The target is a PA2169 family four-helix-bundle protein from Gilvimarinus, and the sequence shown may be one domain of it. The binder is a 72-residue miniprotein. Both chains are numbered sequentially.

Target sequence: MFVTHEKIAVEFLLDDLNDLVRSHCDLIATYEDAQKQVRSSQLQELLDQLRLDHRVNIKLLGQLVADHGGELNASPDSGQLPQKMRVIFGSLLSDGAVIRAVHNAEAKLLQEYTRALNNLTYIPGLEAVLESNRLATQRRQGRLQIAISLDD

Starting binder sequence: VTLELTDFDVEYLSLAVNDSLDEGLTNEMARDRVYDYLRAKFRDASEADIEARTDEVFAELLAAYRERRRRR

Backbone model:
Amino acid sequence: MFVTHEKIAVEFLLDDLNDLVRSHCDLIATYEDAQKQVRSSQLQELLDQLRLDHRVNIKLLGQLVADHGGELNASPDSGQLPQKMRVIFGSLLSDGAVIRAVHNAEAKLLQEYTRALNNLTYIPGLEAVLESNRLATQRRQGRLQIAISLDD
Amino acid sequence: VTLELTDFDVEYLSLAVNDSLDEGLTNEMARDRVYDYLRAKFRDASEADIEARTDEVFAELLAAYRERRRRR
């Protein structure tokens, strides 16, 4: 396998990276909706912190691509469609049900990072960035899982 | 044991900490970004070595972040 130049390799990955950013944007919208739904102020604060973590993940992906001469076209501030991973909440869910739905959405994002890492071309630094974002996703799941346990 | 960081690693970690703190995440969450990156890069390093290096790197990056904010 040839990796001739980091700029060229990043261009081959742009669709996958944009898909990851779109999934993060869908999660941000899901967290915003979940924050409005839950009654517990502690859960509202947790969801806000995890929502902001998604914004950081996106910025780091964008900066990596920009440093290699590429550009991502997905953004949390653009209002982009479609919303393939956005969770829509019913009006009468318990806090536990809302948190479980958000946890499941994070699990789907984890699968997307795993797929991206399995398809990785040889770009120095990109693997570590993608893996660290995957670990951040696992950490968000862990915090949600603790919240699920305490709500039971 | 000092886990060696490239210029790319330092640039990435600086952005990760700066962006985390600018977004309003806690110091703990910003530190977690450093830990997760070092764990990912140095898969064979012991937990103790990763924790120690994380504390060292995060302290330096946090100090640099605070200095930039003081100077503006």

The starting design lays its first two helices and the loop between them against the target. On helix 1, Tyr12 packs on target Leu60 and Val129, Leu15 on Gln63, and Glu23 forms salt bridges with Arg55 and Lys59. In the loop, Leu25 packs on Gln49, Leu52 and Asp53. On helix 2, Met29 packs on Gln49 and Asp53, Arg33 pairs with Asp53, Asp32 and Asp36 both pair with Arg139, and Tyr37 packs on Ala128 and Ser132. One awkward spot is Glu11, which sits near target Asp67, a like charge.

Structures and binding effects alike come from a prediction model; none has been measured in a laboratory. Each candidate below alters the best design so far, and its swaps are named first so that you can guess the result.

### Candidate 1: Y12F

This candidate makes one swap on helix 1, Y12F. Predicted affinity is essentially unchanged, and the best design so far stays as it is. Phe12 keeps Tyr12's packing on target Leu60 and Val129, though the binder's Arg33 loses a hydrogen bond to Asn57. The likely reason for the tie is that the aromatic ring, not the hydroxyl, does most of the work here.

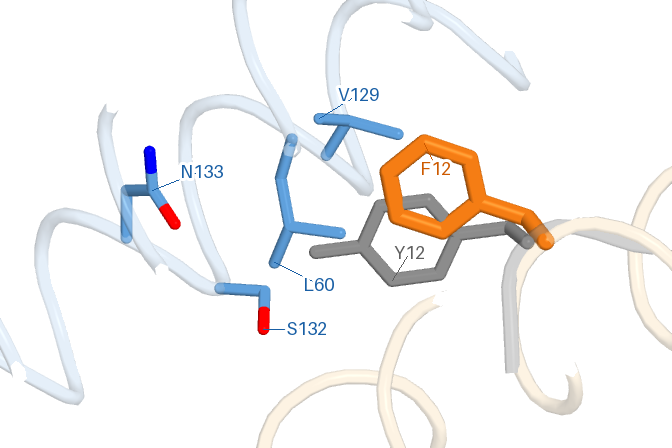
Y12F on the binder, with the old side chain in gray, the new one in orange and target residues Leu60, Val129, Ser132 and Asn133 in blue. Each close-up shows one of several predicted models, with close polar atoms joined by dashes; some don't hold up in repeat predictions, and the text doesn't count them.

### Candidate 2: D32Q

The swap is D32Q, on helix 2. It is predicted to bind worse than the best design so far, which is kept. Asp32 both packs on target Arg139 and forms a salt bridge with it; Gln32 still packs there but has no charge to pair. Losing that attraction probably accounts for the drop.

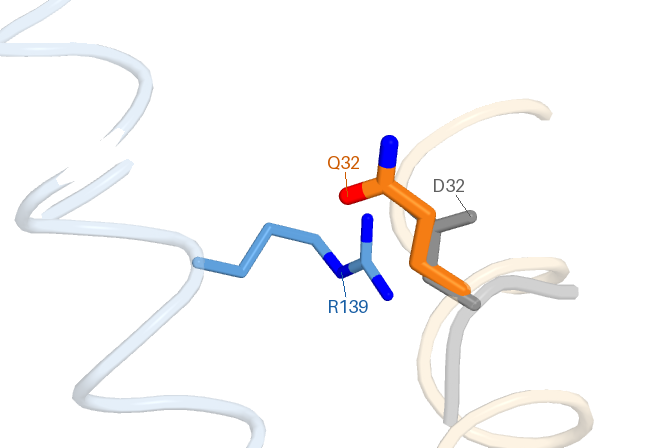
D32Q on the binder, facing target Arg139.

### Candidate 3: E23L/A40Y

Here E23L, at the end of helix 1, joins A40Y on helix 2. Predicted affinity falls sharply, and neither swap is kept. Leu23 still packs on target Arg55 but gives up the salt bridges to Arg55 and Lys59. Tyr40 gains packing on Glu127 and Ala128 and a hydrogen bond to Glu127, while contacts made by the binder's Phe8, Arg33 and Asp36 are lost. An uncharged side chain facing two basic residues is a plausible cause, but the pair cannot be separated.

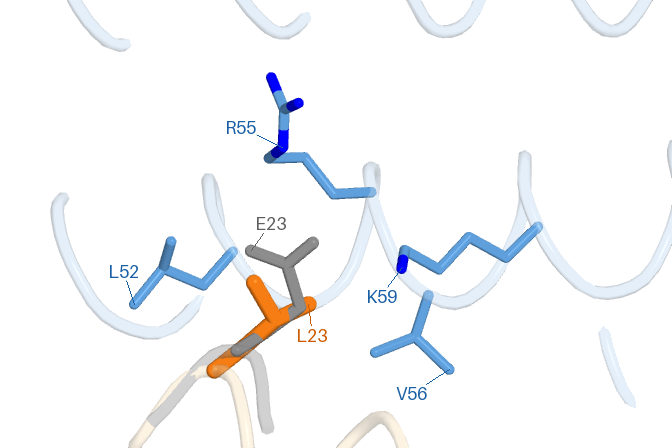
E23L on the binder, near target Leu52, Arg55, Val56 and Lys59.

### Candidate 4: Y12D/L15T

Two helix 1 positions change together: Y12D and L15T. The result is a large predicted loss, and the best design so far stands. Tyr12 and Leu15 had packed on target Leu60, Val129 and Gln63; for the new pair the model gives no placement reliable enough to read. Both swaps replace greasy bulk with something smaller and more polar, which probably suits this surface poorly.

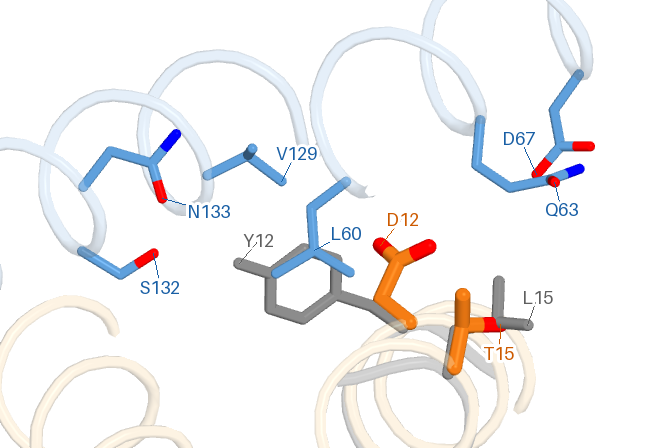
Y12D and L15T laid onto the earlier design's pose, near target Leu60, Gln63, Asp67, Val129, Ser132 and Asn133.

### Candidate 5: S20N/D36M

This candidate combines S20N on helix 1 with D36M on helix 2. It is predicted to bind worse, so both swaps are dropped. Asn20 makes only marginal contact with target Asp53 and Val56, much as Ser20 did with Val56. Met36 packs on Leu135 and Ala136, but the salt bridge from Asp36 to Arg139 is gone. That lost charge pair may outweigh the added hydrophobic contact, though S20N could also contribute.

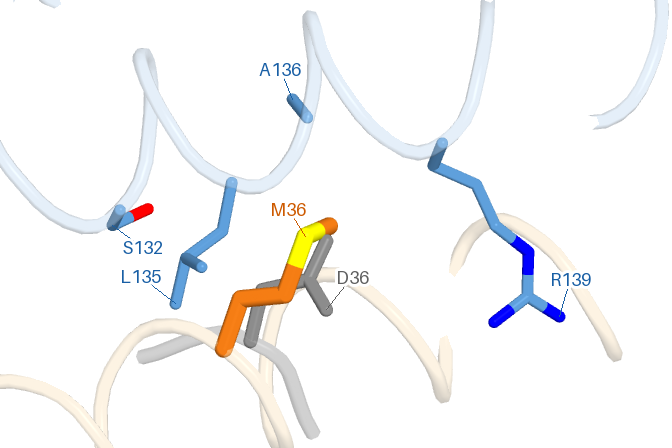
D36M on the binder, near target Ser132, Leu135, Ala136 and Arg139.

### Candidate 6: E23D/M29I

The swaps are E23D, at the end of helix 1, and M29I, at the start of helix 2. Predicted affinity drops by a large margin, and the best design so far is unchanged. Asp23 keeps its salt bridge with target Lys59 but loses Arg55 and the packing on Val56. Ile29 only grazes Gln49, Asp53 and Arg143. Aspartate has the right charge but a shorter reach than glutamate, a likely part of the problem; Ile29 may share the blame.

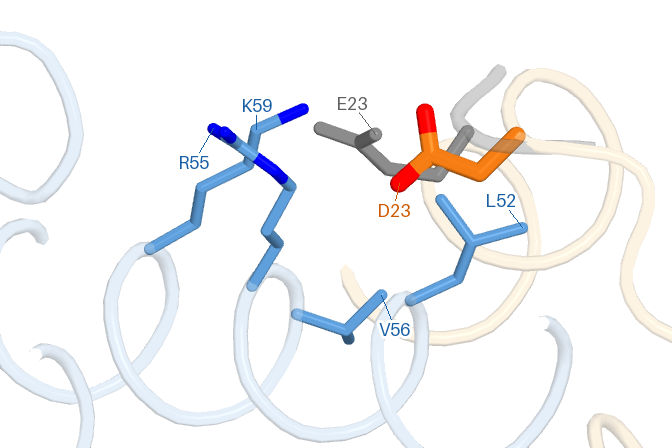
E23D on the binder, near target Leu52, Arg55, Val56 and Lys59.

### Candidate 7: Y12D/M29Q

Y12D returns, now paired with M29Q on helix 2. Again there is a large predicted loss, and nothing is carried forward. The packing of Tyr12 on target Leu60 and Val129, and of Met29 on Gln49 and Asp53, has no dependable replacement in the model. A charged Asp12 beside hydrophobic Leu60 and Val129 is a reasonable suspect, but M29Q is not tested separately.

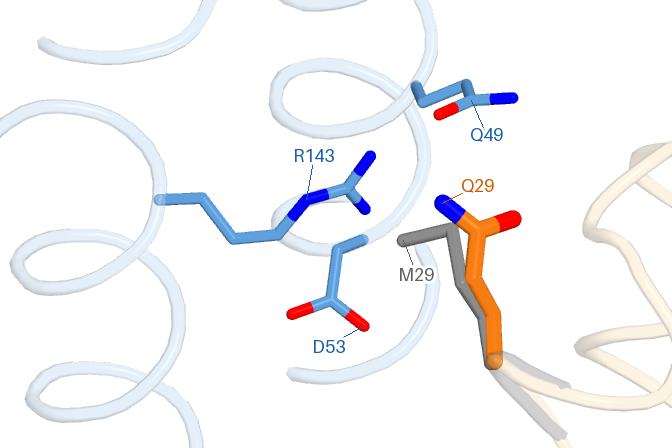
M29Q laid onto the earlier design's pose, near target Gln49, Asp53 and Arg143.

### Candidate 8: L25N/Y37V

L25N falls in the loop between the first two helices, Y37V on helix 2. The candidate is predicted to bind far worse, and the best design so far remains. Leu25 had packed on target Gln49, Leu52 and Asp53, and Tyr37 on Ala128 and Ser132; neither new side chain is placed with confidence. Each swap gives up hydrophobic or aromatic surface, which may be why, but their shares are unknown.

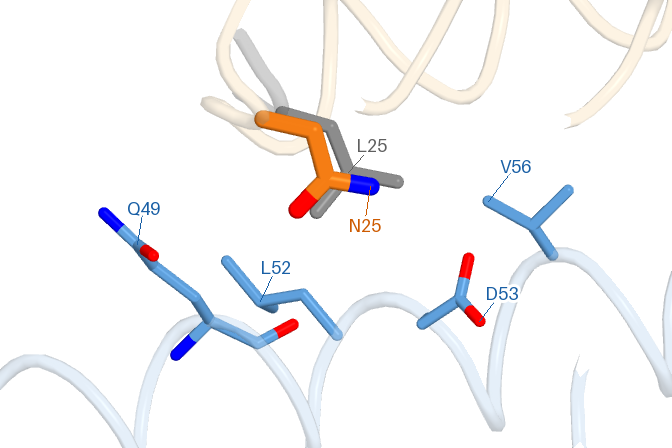
L25N on the binder, near target Gln49, Leu52, Asp53 and Val56.

### Candidate 9: M29L/Y37S

Both swaps, M29L and Y37S, lie on helix 2. Predicted affinity falls, and the best design so far holds its place. Leu29 packs on target Gln49 and Arg143 but no longer on Asp53. Ser37 forms a hydrogen bond to Ser132, yet the packing on Ala128 and Ser132 disappears. The small serine probably cannot replace the tyrosine's broad ring, although M29L may matter too.

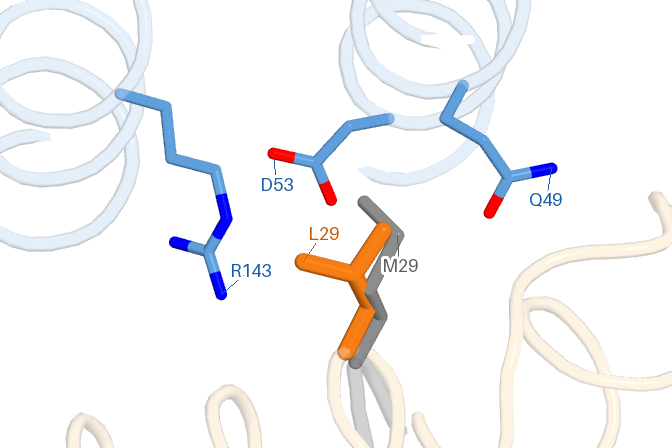
M29L on the binder, near target Gln49, Asp53 and Arg143.

### Candidate 10: M29R/D36Q

M29R and D36Q also sit on helix 2. Together they bring a large predicted loss, and neither is kept. Arg29 packs on target Arg143 but lies close to two like charges, Arg139 and Arg143. Gln36 packs on Leu135 and Ala136 without the salt bridge to Arg139. Both swaps make the binder less negative beside basic residues, a likely reason for the fall.

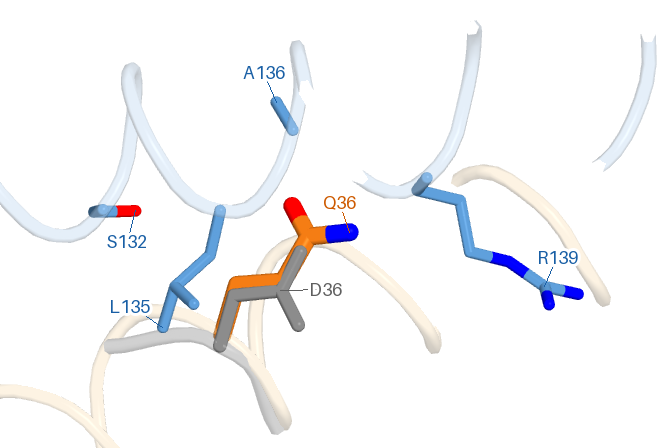
D36Q on the binder, near target Ser132, Leu135, Ala136 and Arg139.

### Candidate 11: L15F/M29A

L15F on helix 1 is combined with M29A on helix 2. This candidate is predicted to bind better, and both swaps are carried forward into a new best design so far. Phe15 packs on target Lys59 and Leu60 as well as Gln63, where Leu15 reached only Gln63. Ala29 makes no steady contact. Asp19 gains a salt bridge with Lys59, and Arg39 now packs on Leu135. Phe15's larger surface plausibly helps, but the pair shares the credit.

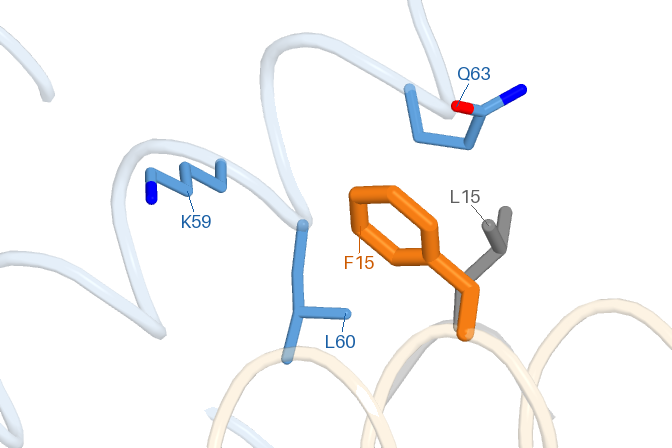
L15F on the binder, near target Lys59, Leu60 and Gln63.

### Candidate 12: F8M/R39H

Working from that design, this candidate makes F8M on helix 1 and R39H on helix 2. Predicted affinity falls steeply, and the best design so far is retained. Phe8 already had only slight contact with target Asp67 and Gly125, and Met8 has none that lasts. His39 merely grazes Leu135, where Arg39 packed. These modest contact losses do not fully explain so large a drop.

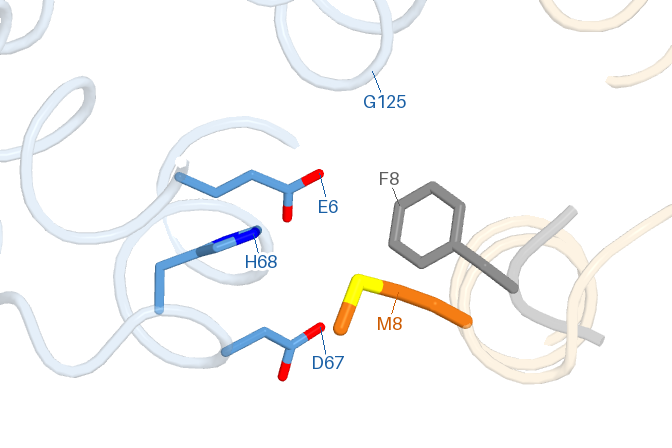
F8M on the binder, near target Glu6, Asp67, His68 and Gly125.

### Candidate 13: Y37F

The single swap is Y37F, on helix 2. Predicted affinity holds about level, so the best design so far keeps Tyr37. Phe37 packs on target Ala128 just as Tyr37 does, and its backbone hydrogen-bonds to Ser132. As at position 12, the ring seems to matter more than the hydroxyl.

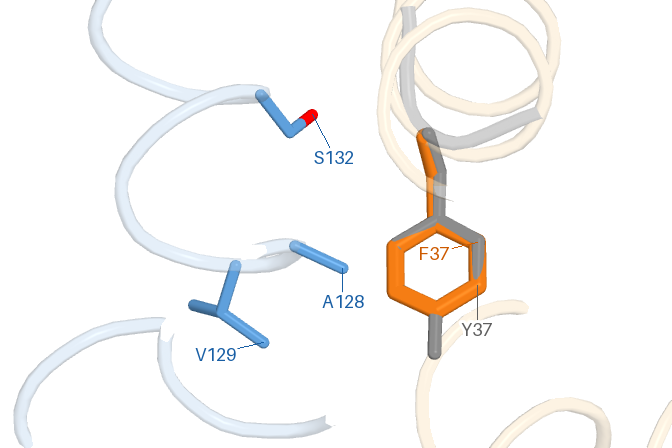
Y37F on the binder, near target Ala128, Val129 and Ser132.

### Candidate 14: S20W/E23Y

Two aromatics enter helix 1 through S20W and E23Y. The outcome is a large predicted loss, and both are discarded. Ser20 had only light contact with target Val56, while Glu23 held Arg55 and Lys59 through salt bridges. The model gives neither newcomer a trustworthy position. Removing Glu23's negative charge is a likely cost, and Trp20's bulk may add to it.

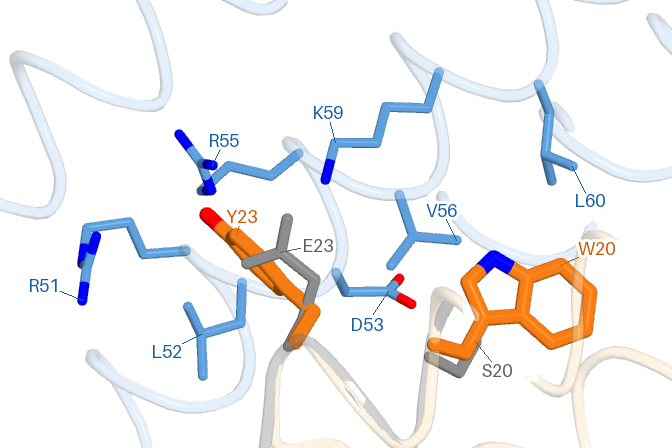
S20W and E23Y laid onto the earlier design's pose, near target Arg51, Leu52, Asp53, Arg55, Val56, Lys59 and Leu60.

### Candidate 15: S20T/D32E

S20T on helix 1 accompanies D32E on helix 2. The candidate is predicted to bind far worse, and the best design so far does not change. Thr20 touches target Val56 as lightly as Ser20, and Glu32 keeps both the packing and the salt bridge with Arg139. The one visible loss is a hydrogen bond from Gly24's backbone to Gln49. The contacts do not account for the size of this fall.

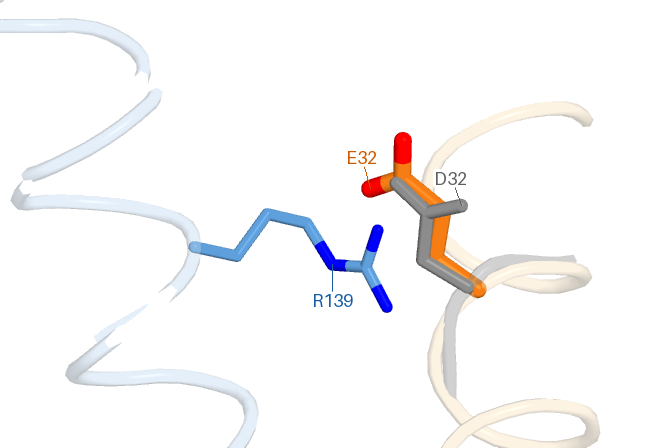
D32E on the binder, facing target Arg139.

### Candidate 16: S20I

S20I tests helix 1 position 20 alone. Predicted affinity falls, and Ser20 stays. Ile20 does pack on target Val56, and Phe8, Arg33 and Tyr37 each gain a contact. Against that, Glu23 no longer packs on Arg55, Gly24's backbone loses its hydrogen bond to Gln49, and Arg39 leaves Leu135. The bulkier side chain may gain its own contact at its neighbors' expense.

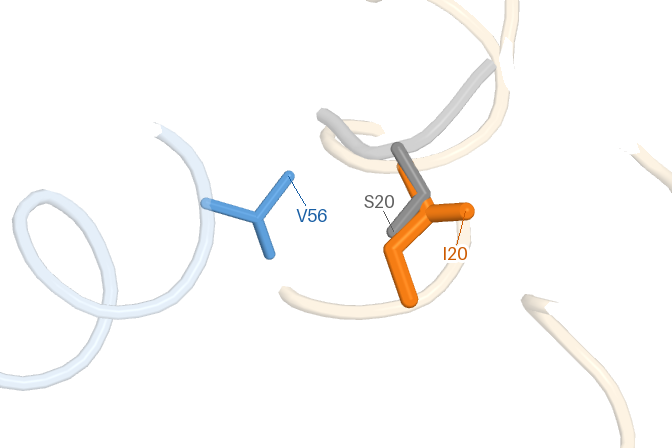
S20I on the binder, near target Val56.

### Candidate 17: R33H

The swap is R33H, on helix 2. A predicted gain follows, and His33 is carried forward in a new best design so far. Arg33 formed a salt bridge with target Asp53 but sat near Arg139, a like charge. His33 hydrogen-bonds to Asp53 and packs on Val56. Histidine usually carries less positive charge than arginine, so reduced repulsion is a plausible reason.

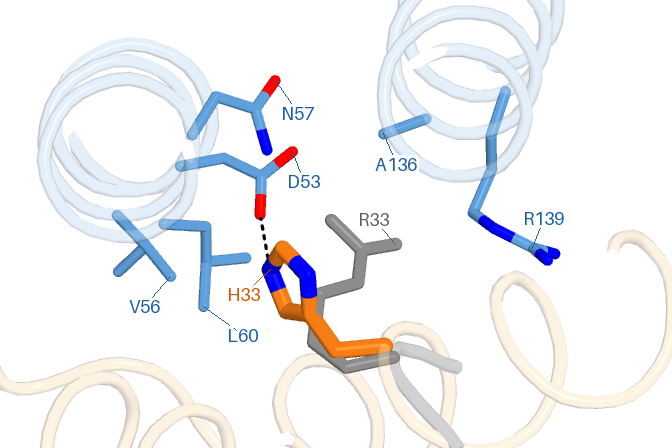
R33H on the binder, near target Asp53, Val56, Asn57, Leu60, Ala136 and Arg139.

### Candidate 18: D19E

D19E changes one helix 1 residue. Predicted affinity is about the same, and Asp19 remains. Glu19 packs on target Lys59 and forms a salt bridge with it, exactly as Asp19 does. Here the negative charge appears to matter more than the side chain's length.

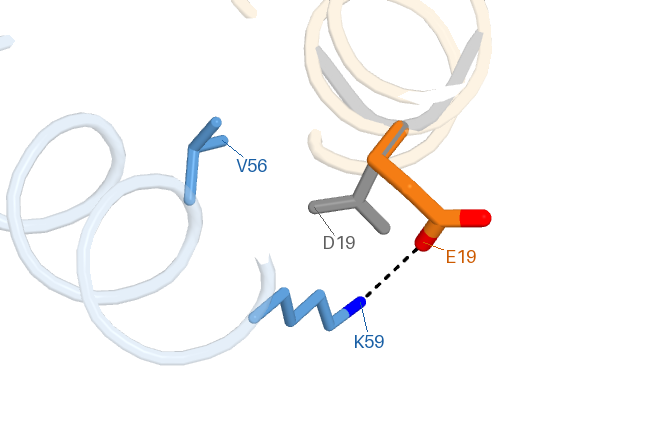
D19E on the binder, near target Val56 and Lys59.

### Candidate 19: K41R/R70A

K41R on helix 2 is joined by R70A on helix 3. There is no meaningful predicted change, and the best design so far stands. None of the four side chains, old or new, makes steady contact with the target, which fits the flat result.

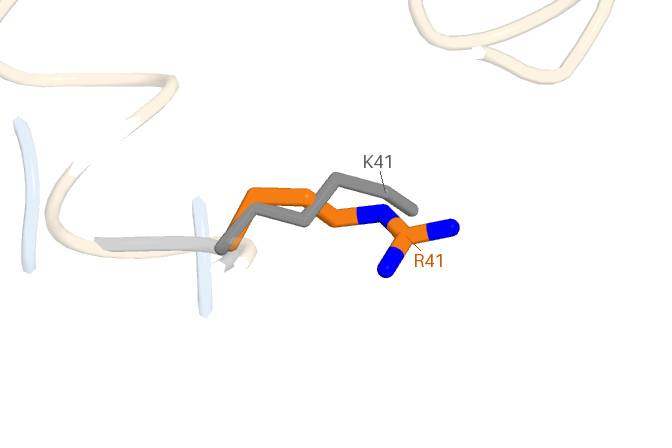
K41R on the binder, with no target residue close enough to be drawn.

### The final design

The overall best is the design carrying L15F, M29A and R33H. Its predicted affinity is far higher than that of the starting design.

Final binder sequence: VTLELTDFDVEYLSFAVNDSLDEGLTNEAARDHVYDYLRAKFRDASEADIEARTDEVFAELLAAYRERRRRR

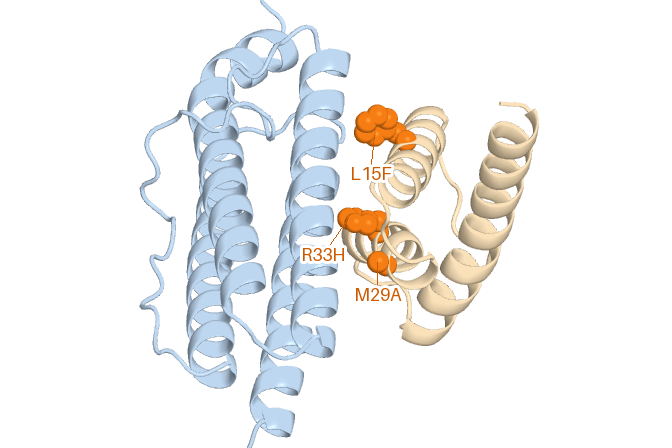
The whole final complex, with the target in pale blue, the binder in pale orange and the side chains that differ from the start as orange spheres.

### What this target wants from a binder

The predictions favor aromatic rings at positions 12 and 37, where tyrosine and phenylalanine score alike against target Leu60, Val129 and Ala128. They also favor Phe15 over Leu15 beside Lys59, Leu60 and Gln63, though Phe15 was tested only alongside Ala29. A hydrophobic residue at 25 looks sensible, but its one replacement came with another swap.

Negative charge suits the basic patches. Asp or Glu serves at 19 against Lys59, and Glu23 spans Arg55 and Lys59; every candidate replacing it does far worse, always with a second swap present. Asp32 and Asp36 both pair with Arg139. Removing the charge at 32 alone is costly; at 36 the evidence comes only from pairs.

At 33, histidine is preferred to arginine. Position 29 tolerates alanine in a winning pair, so contact there seems dispensable. Ser20 is best left small: isoleucine alone hurts, and larger or more polar choices appear only in losing pairs.

What to avoid, then, is acid at position 12, added positive charge near Arg139 and Arg143, and bulk at position 20.